Side-chain swaps in a minibinder against serine acetyltransferase

The target was serine acetyltransferase from Gordonibacter pamelaeae.

Target sequence: MLRKYGLEIPAAATIGGGLYLGHAFNITVNPAAVIGRNCNLHKGVTIGQENRGKRKGAPRIGDRVWIGANSTVVGNVSIGTDVLIAPNSYVNCDVPSHSIVLGSPCKIIPRANATEGYINSRV

Starting binder sequence: DYERILRILEKMQKQQRNQVKREPYDNNYEILIYLDALVAQAEAKKLSIDLLERFLQVLKRYGKSKMLKKRIKITEEIIKELQ

Co-folded model of the target and the binder:
């Protein structure tokens, strides 16, 4: 793991192909996290674990998830496919596929093809 | 929902008045995604068209990027179809 750019993406994390790091600075991924294919992570994003309670554990994130700058996804939550997470969002709940997520606390808004035009690789 | 939208508009106005030439790209994405979300809510009849139009008028005053201008135009067409 390289720390000279503020990146903490451990080898133990399960990450699908096509990961894109937008302005790869200060990004932290928990080693127990699962991230699907063609996800975009932006600067200041944290994918973290919860140590206690019903959400103890790390997130499982599906395919084509765009995570905006300075957002946090935390705990044993499931993020579906085709999910657009706005910058500065705090996500500590399950998010269905085909959603827009914004805010702290986050609000989930259903949207077909939510990541269209934001994610360029569609494999 | 109306008070949340007003707070978003106030945040955008403060960012424009106090803006520094750092990270203008990130500000554009936050605005674009908020517009996408408001359009989705209006299409689902969970947001009044009048409120969407008010938000759109604020964006026209601050929206300098080519991408945001295109999204504003598309949104105006969607509003016509919803009415």
């Amino acid at each position: 793991m390289l720390r000279k750019y503020g990146l903490e993406i451990p080898a133990a994390a399960t990450i699908g192909g096509g990961l894109y790091l937008g302005h790869a600075f200060n990004i932290t991924v928990n080693p127990a996290a699962v991230i699907g294919r063609n996800c975009n992570l932006h600067k200041g994003v944290t994918i973290g674990q919860e140590n206690r309670g019903k959400r103890k554990g790390a997130p499982r994130i599906g395919d084509r998830v765009w995570i905006g700058a300075n957002s946090t996804v935390v705990g044993n939550v499931s993020i579906g496919t085709d999910v657009l997470i706005a910058p500065n969002s705090y996500v500590n709940c399950d998010v269905p596929s085909h959603s827009i997520v914004l805010g702290s606390p986050c609000k989930i808004i259903p949207r077909a093809n939510a990541t269209e035009g934001y994610i360029n690789s569609r494999v | 929902d109306y008070e949340r939208i007003l707070r978003i508009l106030e945040k955008m106005q403060k960012q424009q008045r106090n803006q520094v030439k750092r990270e203008p790209y990130d500000n554009n994405y936050e605005i674009l995604i908020y517009l996408d979300a408001l359009v989705a809510q209006a299409e689902a009849k969970k947001l009044s068209i009048d409120l969407l139009e008010r938000f759109l008028q604020v964006l026209k005053r601050y929206g300098k990027s080519k991408m945001l201008k295109k999204r504003i135009k598309i949104t105006e067409e969607i509003i016509k179809e919803l009415q």

Every structure and every effect on binding described here came from calculation, and none from experiment.

The first candidate, A37N, was predicted to bind much more weakly than the starting design. The binder's A37, in helix 2, had rested against target I100, and with asparagine there the binder could not be placed reliably. A larger, polar side chain was probably ill suited to this close hydrophobic contact.

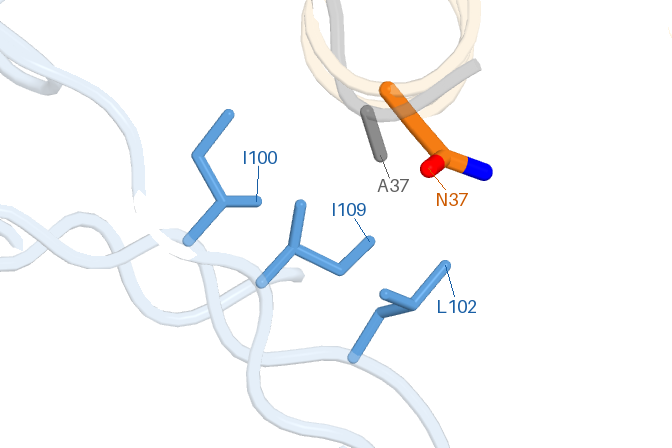
A37N near target I100, L102 and I109, with the old side chain in gray, the new one in orange and target residues in blue. Here and below, any dashes link polar atoms that lie close in one sampled model; the text counts only contacts that most of the models share.

I8K+E23D+N28E+Q41E outperformed the starting design in silico and became the running best. In helix 2, the new E41 kept the glutamine's contact with target I109 and added a salt bridge to target K107. The shorter loop residue D23 still paired with target K43, although it no longer lay against it, while binder positions 8 and 28 made no lasting contact before or after. The added charge pair may have helped, but the four swaps were not separated.

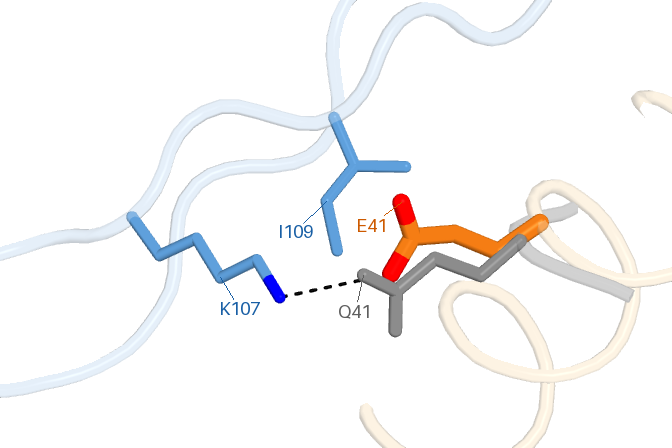
Q41E beside target K107 and I109.

Y2R+Y29F+I33P+A37M was strongly disfavored by the calculation, which settled on no dependable complex. The binder's Y2 had only grazed target K107, but Y29 had lain against target W66 and Y118, I33 against W66, L84, A86 and Y118, and A37 against I100. Proline in the middle of helix 2 was an obvious suspect, since it breaks backbone hydrogen bonding, though methionine might also have crowded position 37.

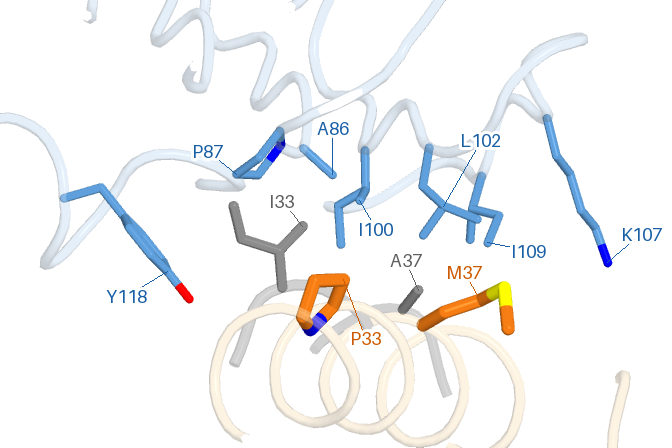
I33P and A37M, overlaid on the earlier design's pose, with target A86, P87, I100, L102, K107, I109 and Y118.

K45G was predicted to be neutral, leaving the running best in place. Neither lysine nor glycine at this binder loop position engaged the target consistently.

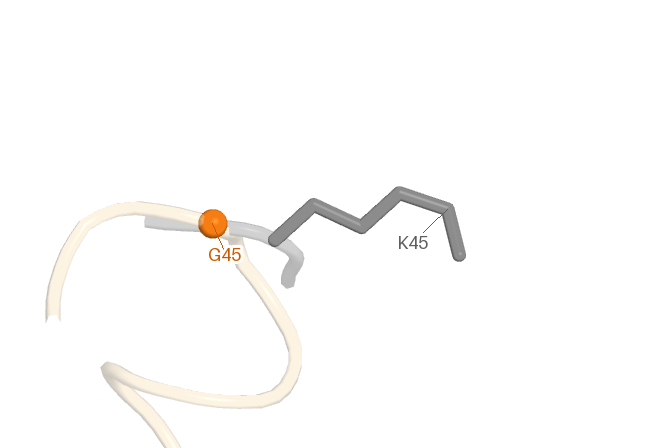
K45G, with no target residue near enough to draw.

The candidate I5M+E30R+L32I+V39T was a poorer predicted binder. At binder position 30, arginine preserved the contact with target P87 but lost the glutamate's hydrogen bond to target N88. Binder positions 5, 32 and 39 continued merely to brush target K107, Y118 and R111, respectively. The lost bond may have contributed, as may the introduction of β-branched isoleucine into helix 2, where it is less comfortable than leucine.

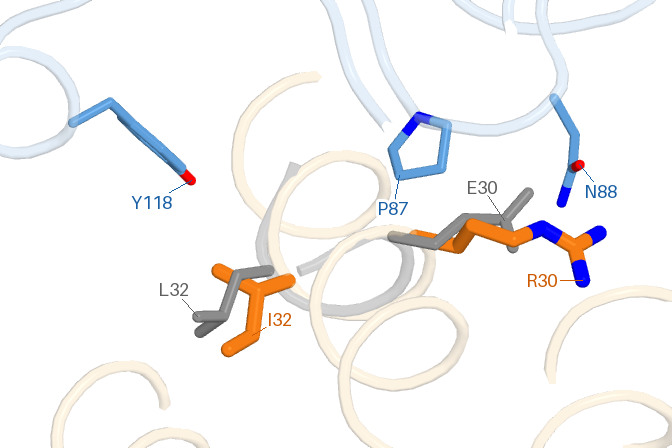
E30R and L32I with target P87, N88 and Y118.

With E77K, predicted binding was essentially unchanged, and the swap was not kept. This position in the binder's helix 4 had no persistent contact with the target under either charge.

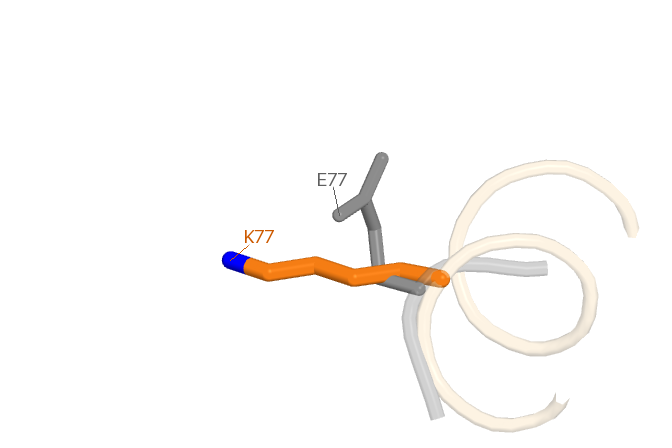
E77K, with no target residue within drawing range.

A42V was predicted to be beneficial and joined the running best. Neither residue at this helix 2 position was in regular contact with the target, so the contacts did not explain the gain. Valine might have supported the binder's own fold.

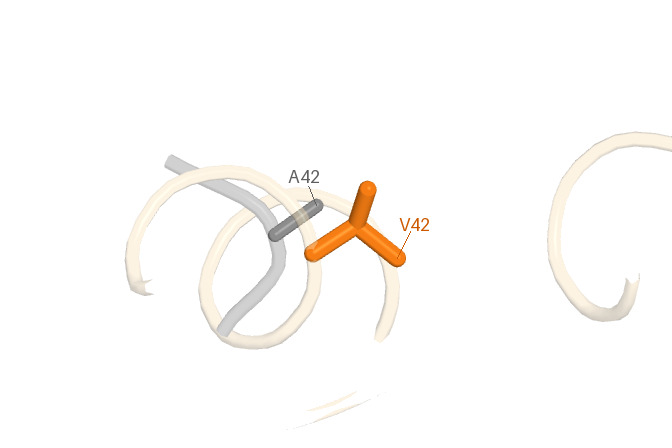
A42V, with no target residue close enough to show.

E77K, now on the background containing V42, was again predicted to be neutral and was set aside. The helix 4 side chain still formed no stable contact with the target.

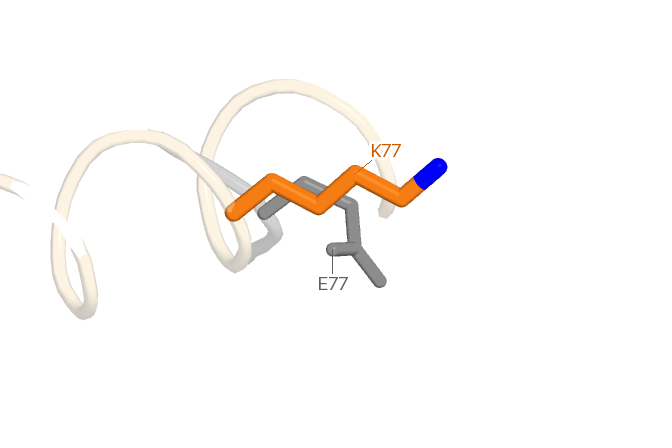
E77K, shown without target residues because none lay close by.

E30W underperformed the running best in silico. Tryptophan sat against target P87, as the glutamate had. Aromatic rings often stack well on proline, but this site adjoins the polar target N88 and may have been better served by a slimmer, hydrogen-bonding side chain.

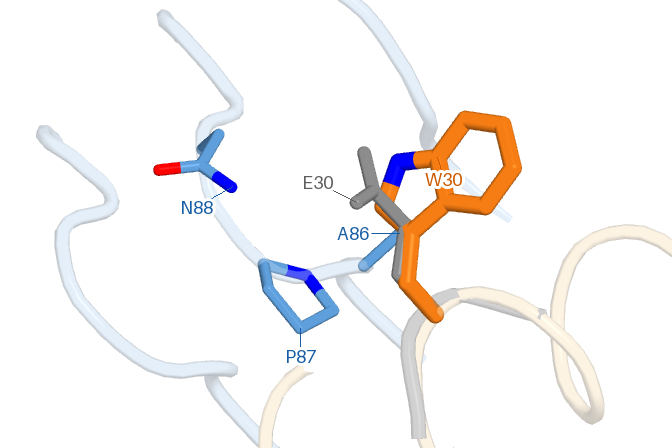
E30W next to target A86, P87 and N88.

For D36V, the calculation predicted far weaker binding. The binder's D36, in helix 2, had formed a hydrogen bond with target Y118, and the valine variant had no trustworthy docked position. Valine cannot accept a bond from the tyrosine hydroxyl, which suggested that this polar contact helped to anchor the helix.

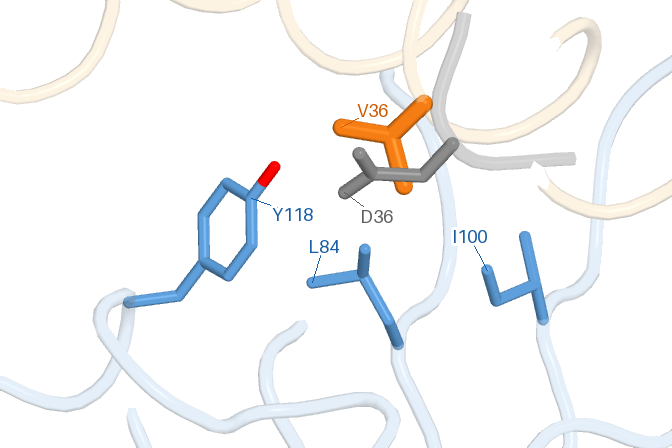
D36V among target L84, I100 and Y118.

Y25Q+Y29R+I33L+Y34F was predicted to be highly deleterious, and its binding mode was left unresolved. The binder's loop residue Y25 had only skimmed target H23. The other three swaps altered the hydrophobic face of helix 2, where Y29 and I33 had shared target W66 and Y118, and Y34 had met target L102. Replacing a ring with a charge at position 29 seemed the harshest change, but reshaping position 33 or removing the hydroxyl at 34 could also have mattered.

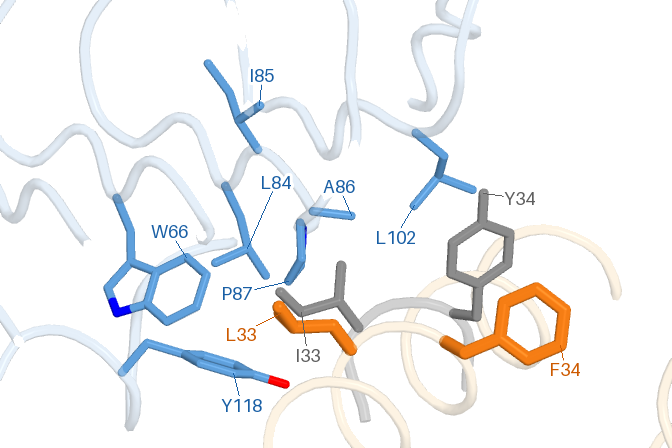
I33L and Y34F, superimposed on the earlier design's pose, with target W66, L84, I85, A86, P87, L102 and Y118.

E10K was predicted to bind much more tightly and was carried into the running best. Position 10, in the binder's helix 1, made no sustained target contact as either residue, yet contacts shifted elsewhere. Binder L32 settled against target Y118, A37 reached target I109, and E30 regained its hydrogen bond to target N88, while E41 lost its salt bridge to target K107. The charge reversal presumably acted indirectly, perhaps by changing how helix 2 was seated.

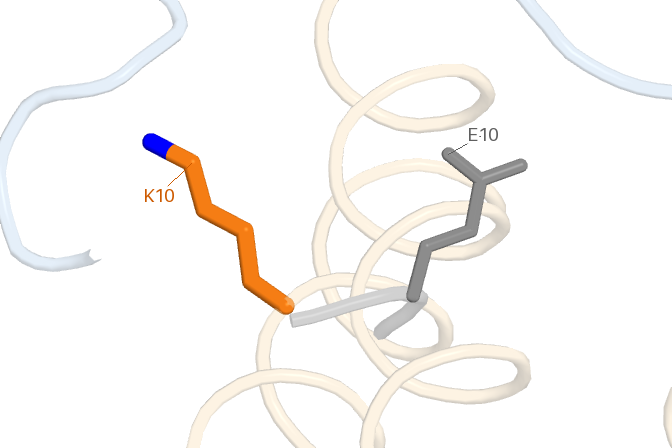
E10K, with the old binder laid onto the new pose and no target residue near enough to draw.

Y25S+Y29E+E30N+A40D was a far poorer predicted binder. Binder position 25 remained out of contact, but E29 gave up target Y118 and scarcely reached W66, and N30 kept target P87 without bonding to N88. D40 added a salt bridge to the alanine's contact with target R111, and binder R54 came to lie against target K107. However, binder L32 left target Y118, and A37 left I100 and I109. The new charge pair apparently could not offset such a broad loss of hydrophobic contact.

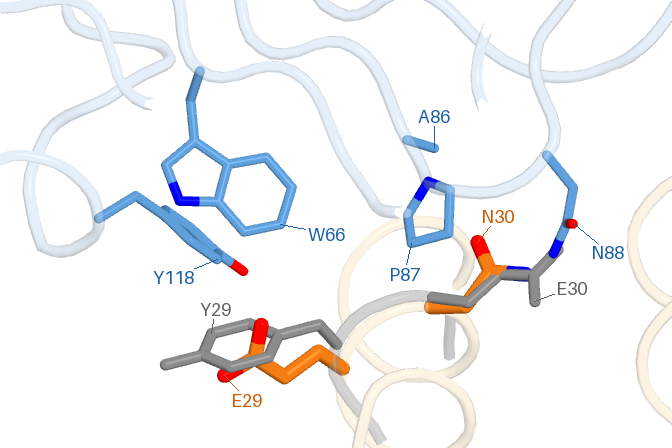
E30N and Y29E with target W66, A86, P87, N88 and Y118.

E41D was neither favored nor disfavored by the calculation, so the running best retained glutamate. Aspartate maintained the contact with target I109, suggesting that side-chain length mattered little while the acid was preserved.

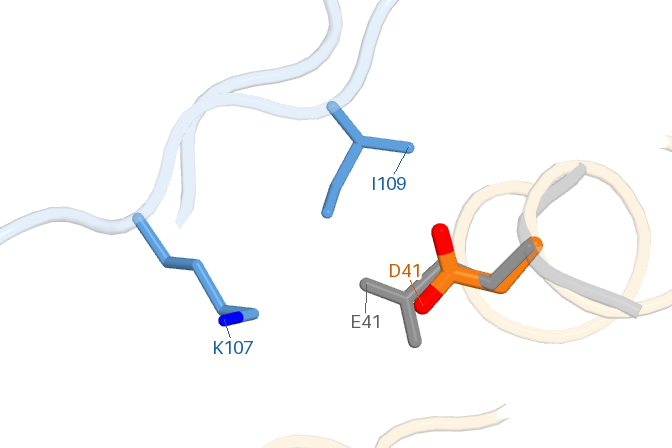
E41D alongside target K107 and I109.

E30V+E41Y+E43D+L51A underperformed severely in silico, yielding no credible arrangement of the complex. In the binder, E30 had contacted target P87 and N88, E41 had touched I109, E43 had formed a salt bridge with R111, and L51 in helix 3 had leaned on K107. Two acids were removed, a third was shortened and the leucine was cut back, so no single cause could be identified.

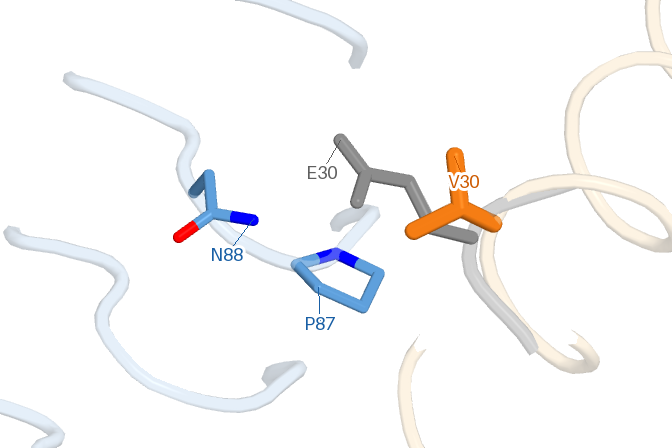
E30V beside target P87 and N88.

E41L was predicted to bind far more weakly. Leucine still met target I109, but binder L32 lost target Y118, A37 lost I109, and D50 lost its salt bridge to K107. New contacts of binder I5 with target L102, and of D23 with target K43, including a salt bridge, evidently did not compensate. Given the tolerance of aspartate, position 41 seemed to prefer an acid near target K107, even without a direct salt bridge.

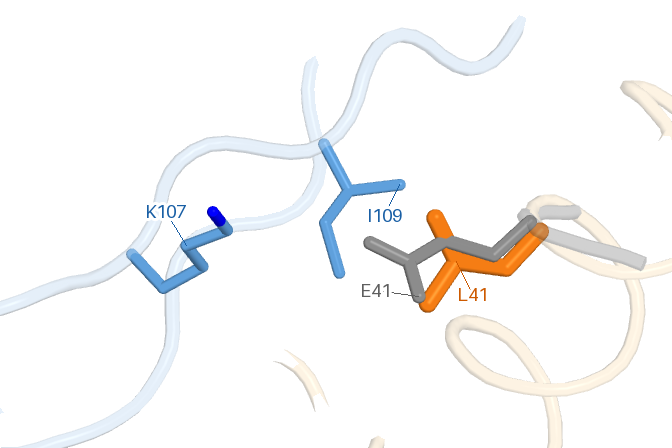
E41L near target K107 and I109.

The calculation disfavored A40M. Methionine kept the alanine's contact with target R111, and hydrogen bonds appeared from binder Y34 to the backbone of target G103 and from binder Y62 to target N88. Yet binder L32 parted from target Y118, and A37 from I100 and I109. The same losses had accompanied the candidate containing A40D, so a larger residue here may have pried helix 2 away.

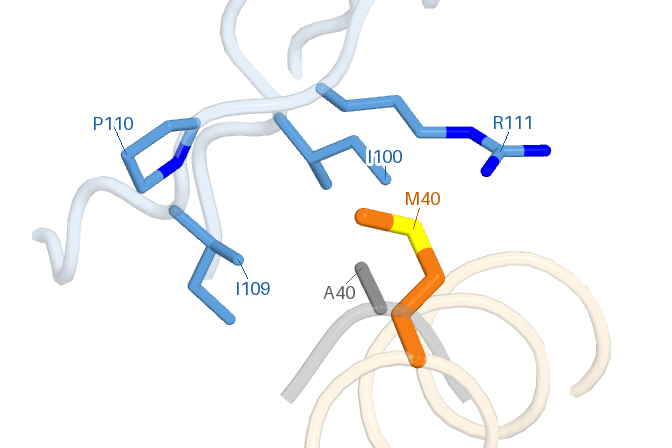
A40M with target I100, I109, P110 and R111.

The overall best design carried I8K+E10K+E23D+N28E+Q41E+A42V. It was predicted to bind much more tightly than the starting design, through a confidently modelled interface.

Final binder sequence: DYERILRKLKKMQKQQRNQVKRDPYDNEYEILIYLDALVAEVEAKKLSIDLLERFLQVLKRYGKSKMLKKRIKITEEIIKELQ

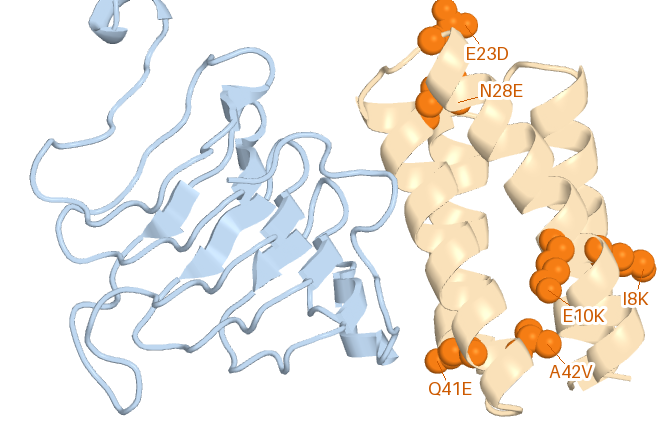
The final complex, with the target in pale blue, the binder in pale orange and side chains differing from the start as orange spheres.

Overall, the predictions favored a binder whose helix 2 lay close against the target's hydrophobic surface. Aromatic Y29 and aliphatic L32 and I33 together covered target W66, L84, A86 and Y118, while Y34 met target L102, although these positions were changed only in combination. Single swaps gave firmer support for alanine at 37, against target I100 and I109, and at 40, against target R111. They also favored aspartate at 36 to hydrogen-bond with target Y118, glutamate at 30 beside target P87 and N88, and either acid at 41.

Around this core, the preferred design paired binder D26, E43 and D50 with target K43, R111 and K107, respectively. From helix 3, L51 rested on target K107 and R54 bonded to the backbone of target L102 and P105. Away from the interface, the calculation favored lysine at binder position 10 and valine at 42. It argued against enlarging the alanines at 37 and 40, replacing the acids at 30, 36 and 41 with hydrophobic residues and, less certainly, placing a charge at 29 or a proline within helix 2.